Engineer: The target is a WYL domain-containing protein from a Chloroflexota bacterium: MPTIRSKADYEYCLLEILRDARGRVSRVQVYRDFERRYYSSVGGEERTGSSHGGTGPPKWQRGLDDAARRLIINRKVYAPDEDSLEIV

The starting antibody Fv, with its heavy chain (HC) and light chain (LC) each numbered sequentially, is: VH: EVKLVESGGGLVQPGGSLTLSCATSGFTFSDYSMYWVRQTPEKRLEWVAYITKSGSTIYYSDAVKGRFTISRDNAKNTLFLQMSRLKSEDTAVYYCARLRNFRLDYWGQGTSVTVSS VL: DVVMTQTPLSLPVSLGDQASISCRSSQSLLDSNGNSPFHWYLQKPGQSPKLLIYKASNRASGVPDRFSGSGSGTDFTLKISRVEAEDLGVYFCSQYDYLYGTTFGGGTKLEIK

Analyst: All the structures and changes in binding here come from prediction, not measurement.

Engineer: What does HC Y50→F / LC Y100→D do?

Analyst: Predicted binding is weaker. The HC edit removes a hydroxyl in CDR-H2, and the LC edit trades an aromatic ring in CDR-L3 for a small acid. Neither the starting design nor the variant is placed reliably on the target, so there are no contacts to explain the drop. The starting design remains the parent sequence.

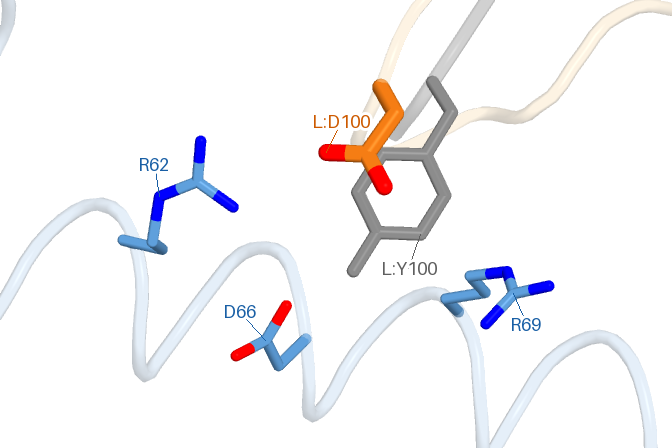
LC Y100→D near target R62, D66 and R69, with the old side chain in gray, the new one in orange and target residues in blue. Here and below, any dashes link polar atoms that lie close in one sampled model; some don't hold up in repeat predictions, and the text doesn't count them.

Engineer: And LC Y98→N on its own?

Analyst: That is computed to be unfavorable, and it is not kept. A large CDR-L3 ring becomes a small polar amide. The loss of aromatic surface may matter, but the binding mode is too uncertain to say against what.

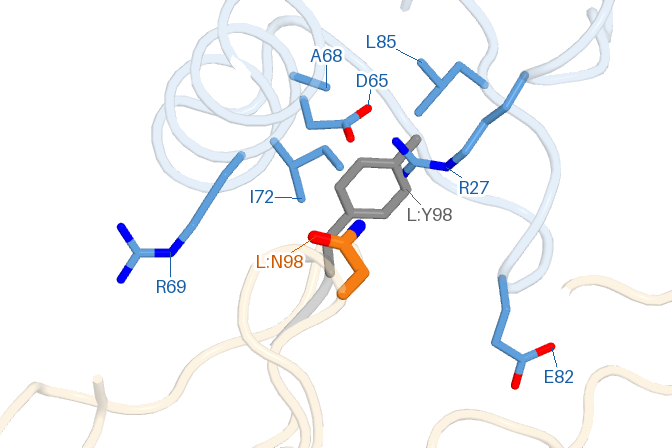
LC Y98→N, with target residues including R27, R69 and I72.

Engineer: How about HC K53→Y / LC L99→Y?

Analyst: The pair gives weaker predicted binding, so the parent sequence stands. Tyrosines replace a positive charge in CDR-H2 and an aliphatic side chain in CDR-L3. The added rings bring no dependable docking, and their effects cannot be separated.

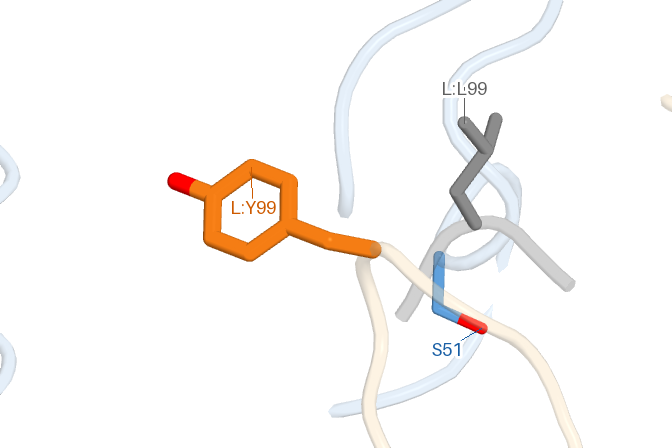
LC L99→Y and target S51, with the old binder laid onto the new pose.

Engineer: What happens with HC N101→R / LC Q27→W?

Analyst: Predicted binding comes out weaker, and both edits are dropped. Two amides give way to larger groups, a cation in CDR-H3 and an indole in CDR-L1. The antibody's position is still unresolved, which leaves the cause open.

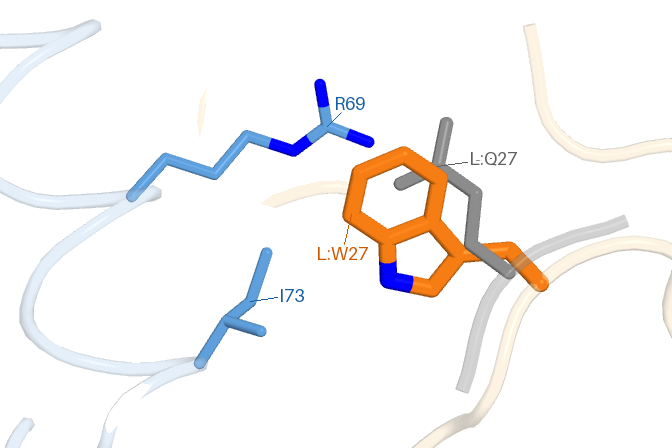
LC Q27→W, with target R69 and I73.

Engineer: And HC F102→L / LC L99→M?

Analyst: This variant is computed to be unfavorable and is set aside. Both sites stay hydrophobic, though CDR-H3 loses a ring and CDR-L3 exchanges a branched side chain for a flexible one. No trustworthy contacts show which change is responsible.

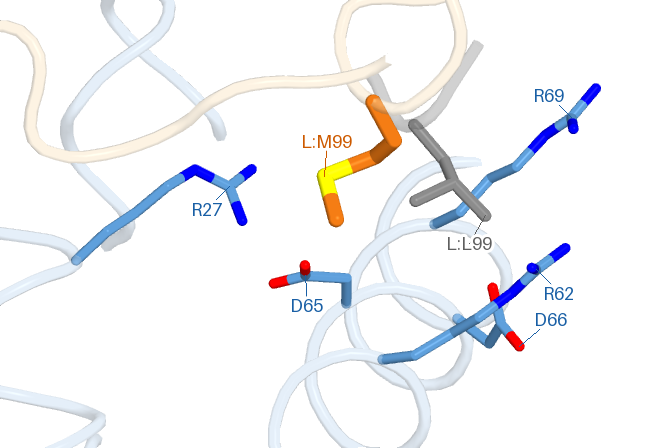
LC L99→M, with target R27, R62, D65, D66 and R69.

Engineer: What about HC N101→E?

Analyst: Predicted binding is essentially unchanged. A negative charge at this CDR-H3 position neither settles the complex nor carries an evident cost. The parent sequence keeps its asparagine.

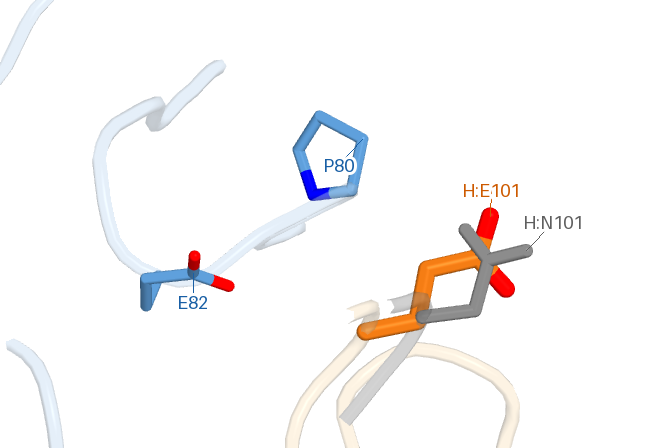
HC N101→E, with target P80 and E82.

Engineer: What does LC N33→K do?

Analyst: It makes predicted binding stronger. The antibody now adopts a well-defined position, with this CDR-L1 lysine lying against Y78 in a target loop. Lysine has a run of methylene groups that can cover an aromatic ring, which the short asparagine cannot match, and that plausibly helps anchor the complex. This variant becomes the parent sequence.

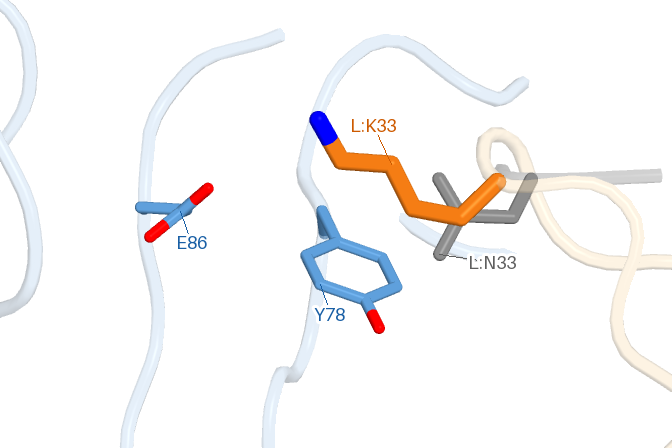
LC N33→K, with target Y78 and E86.

Engineer: From there, what about LC K33→N / LC Y98→G?

Analyst: Predicted binding is much weaker. In the parent sequence, LC K33 rests on target Y78, while LC Y98 hydrogen-bonds to target R27 and nestles among target R27, A68, R69, I72 and L85. Glycine has no side chain to fill that space, and the variant loses its defined placement. Because it also undoes the helpful lysine, the glycine's share is unknown. Neither edit is kept.

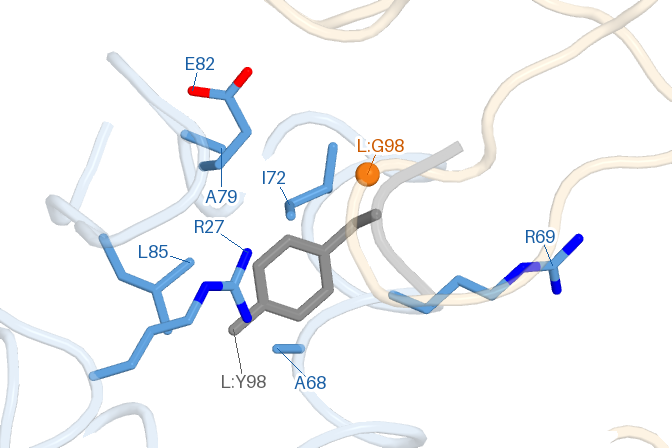
LC Y98→G, with target residues including R27, A68, R69, I72 and L85.

Engineer: How does HC D31→S / LC Y100→F fare?

Analyst: It is computed to be strongly favorable, and both edits join the parent sequence. HC position 31, in CDR-H1, makes no lasting contact as either residue. At LC position 100, tyrosine touches only target R69, whereas phenylalanine lies against target R62, D66 and R69. Without the hydroxyl, the ring may sit more easily along the hydrocarbon portions of these helical side chains.

Elsewhere, HC Y59 gains contact with target H52 and P57, HC Y60 meets target T55, and a potentially repulsive approach of HC K65 to target R62 disappears. HC Y59 and LC Y98 both give up hydrogen bonds to target R27. The contacts point toward the phenylalanine, but neither edit is tested alone.

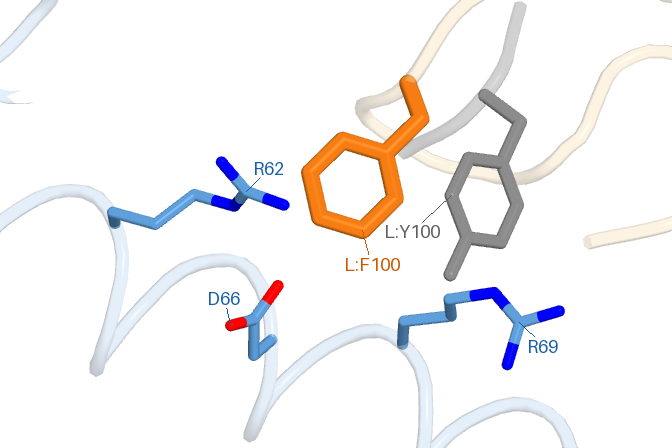
LC Y100→F, with target R62, D66 and R69.

Engineer: And HC T52→E / HC F102→K?

Analyst: That leaves predicted binding far weaker. HC T52, in CDR-H2, only grazes target R27, and its replacement puts a negative charge near target D83. HC F102 lies along target A79, D81 and E82. The lysine keeps the backbone hydrogen bond to target E82, bonds to the backbone of target A79 and touches target P80 and D81, but offers no flat ring. HC Y59 also comes away from target H52, P57 and R62.

Charge repulsion and lost packing could both contribute, apparently outweighing a few new LC contacts. The parent sequence stays as it is.

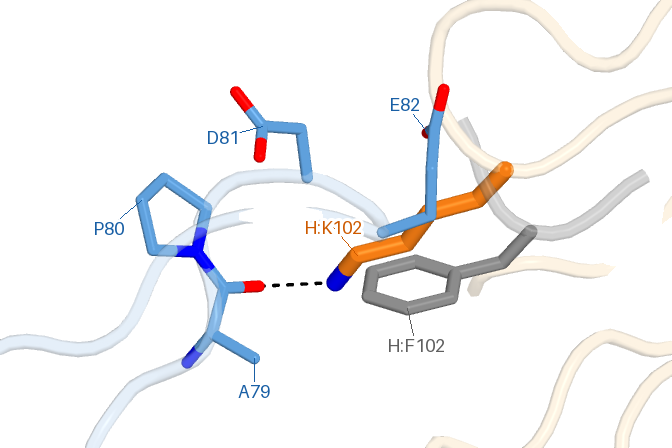
HC F102→K, with target A79, P80, D81 and E82.

Engineer: What about LC D31→E?

Analyst: It is computed to be highly unfavorable, so the aspartate stays. LC D31 sits against target Y78, while glutamate finds no stable partner. The neighboring CDR-L1 contacts reshuffle: LC S32 moves from target R75 to Y78, and LC L30 replaces LC L29 on target I73. LC L99 also loses target R27. Since the charge is the same, the likely problem is one extra methylene in a closely fitted loop.

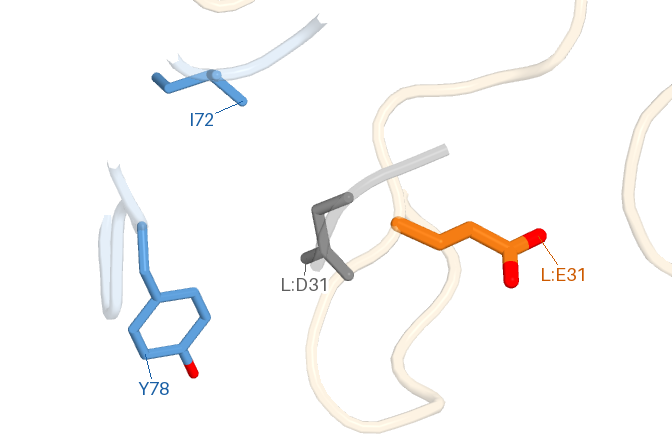
LC D31→E, with target I72 and Y78.

Engineer: What comes of LC K33→N / LC F100→Y?

Analyst: Predicted binding becomes much weaker, and the variant is discarded. The parent sequence has the lysine on target Y78 and the phenylalanine on target R62, D66 and R69. With both reverted, the docking is uncertain again. HC D31→S is the only edit left, so it appears unable to hold the complex in place by itself.

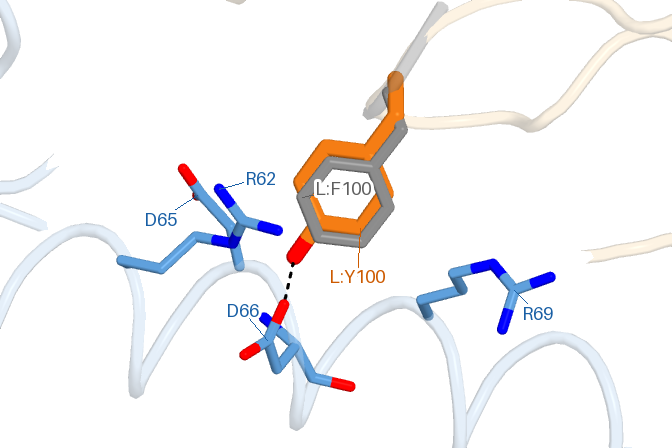
LC F100→Y, with target R62, D65, D66 and R69.

Engineer: And HC K53→H / LC L99→Y?

Analyst: The combination is computed to be very unfavorable. HC K53 forms a salt bridge with target D83, and LC L99 fits against target R27 and D65; the variant has no reliable placement at all. Histidine is shorter and mostly neutral, a poor substitute in that salt bridge, and tyrosine may crowd the leucine's space. Either could be the cause, and neither is carried forward.

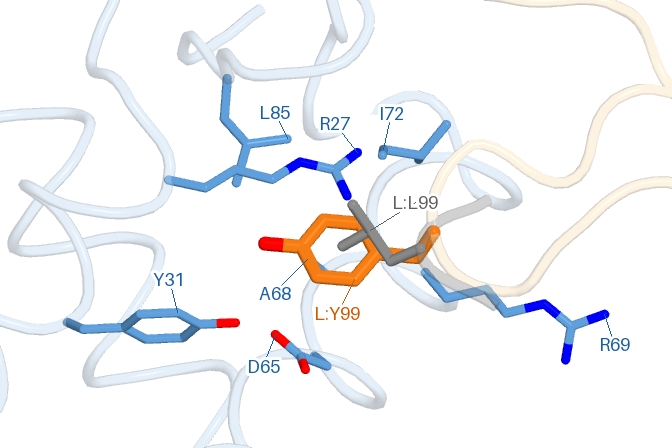
LC L99→Y, with target residues including R27, D65 and R69.

Engineer: What if two CDR-L3 neighbors swap, as LC D97→Y / LC Y98→D?

Analyst: Predicted binding is far weaker, so the original order stays. In the parent sequence, LC D97 forms a salt bridge with target R69 and LC Y98 touches target I72. After the swap, LC D98 takes over the salt bridge, while LC Y97 meets target I72 and hydrogen-bonds to target R75.

However, the antibody shifts. HC K53 loses its packing against target D83, and HC Y59 leaves target H52 and P57, though it gains hydrogen bonds to target D66. Preserving the local pairings seems to cost the fit elsewhere.

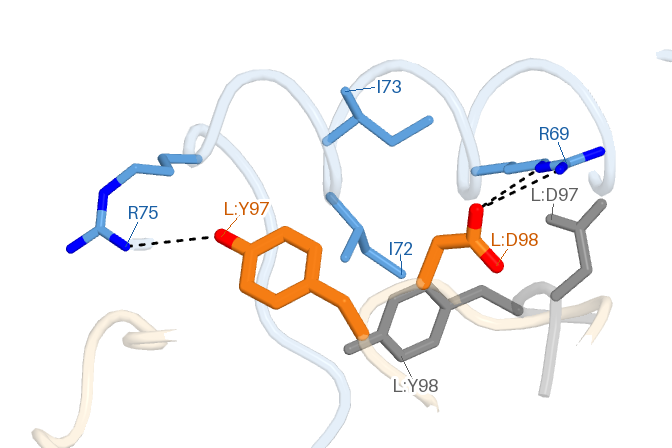
LC D97→Y / LC Y98→D, with target R69, I72, I73 and R75.

Engineer: How about HC T52→S / LC L99→A?

Analyst: Predicted binding is stronger, and this becomes the parent sequence. Both side chains shrink. HC S52 makes no persistent contact, where threonine just brushed target R27. LC A99 touches target R69, in place of the leucine's contacts with target R27 and D65.

LC D97 exchanges its salt bridge with target R69 for a backbone hydrogen bond, LC Y98 gains contact with that arginine, and HC F102 reaches target P80. HC K53 packs less against target D83 but keeps the salt bridge. Less bulk may let CDR-L3 settle against the helix, although the alanine's contribution cannot be separated from the serine's.

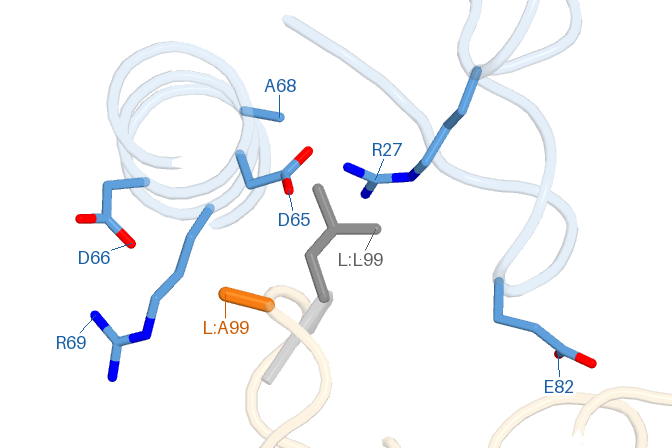
LC L99→A, with target residues including R27, D65 and R69.

Engineer: What does LC D31→E do in this background?

Analyst: It is again computed to be strongly unfavorable, and is not kept. The aspartate rests on target Y78, and with glutamate the whole binding mode becomes uncertain. The same result in two backgrounds supports the inference that side-chain length matters here.

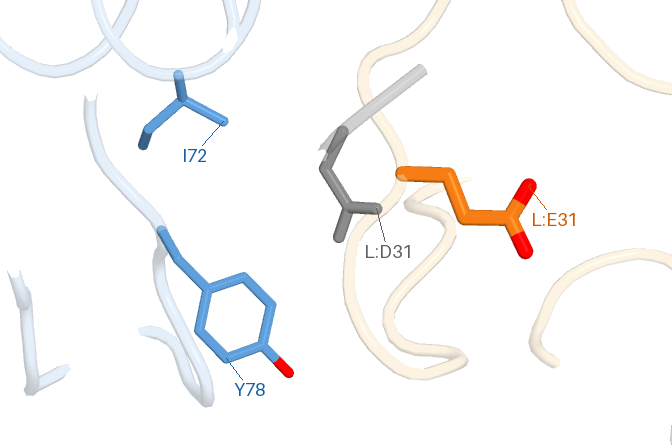
LC D31→E, with target I72 and Y78 and the variant laid onto the earlier design's pose.

Engineer: Which design is best overall?

Analyst: The one carrying HC D31→S / HC T52→S / LC N33→K / LC L99→A / LC Y100→F. Its predicted binding is much stronger than the starting design's, and its interface is modelled with confidence.

Its sequence is: VH: EVKLVESGGGLVQPGGSLTLSCATSGFTFSSYSMYWVRQTPEKRLEWVAYISKSGSTIYYSDAVKGRFTISRDNAKNTLFLQMSRLKSEDTAVYYCARLRNFRLDYWGQGTSVTVSS VL: DVVMTQTPLSLPVSLGDQASISCRSSQSLLDSKGNSPFHWYLQKPGQSPKLLIYKASNRASGVPDRFSGSGSGTDFTLKISRVEAEDLGVYFCSQYDYAFGTTFGGGTKLEIK

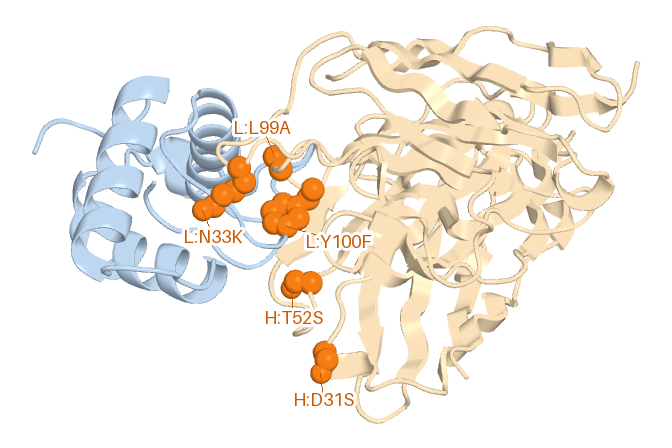
The final complex, with the target in pale blue, the binder in pale orange and the side chains that differ from the start as orange spheres.

Engineer: So what does this target want from a binder?

Analyst: The predictions favor covering three neighboring patches. At target Y78, they favor a long lysine at LC 33 and a short aspartate at LC 31, the two choices best supported by single edits. Alongside them, LC L29 meets target I73, and LC S32 meets target R75 and V88.

On the target's helices, they favor a small residue between two rings. LC Y98 covers target R69 and I72, LC A99 touches target R69, and LC F100 ends up on target R27 and D65. LC Q27 and the backbone of LC D97 hydrogen-bond to target R69. HC Y59 adds a ring against target P57, R62 and D65, and HC T57 hydrogen-bonds to target Q61.

Along the acidic target loop from A79 to D83, they favor an aromatic residue at HC 102, backbone hydrogen bonds from HC N101 and HC F102 to target E82, and a positive charge at HC 53 to pair with target D83.

The predictions disfavor glutamate at LC 31, asparagine at LC 33, removing the ring at LC 98, and swapping LC 97 with LC 98. With less certainty, because those edits come paired with others, they also disfavor a bulky ring at LC 99 and an acid at HC 52, close to target D83.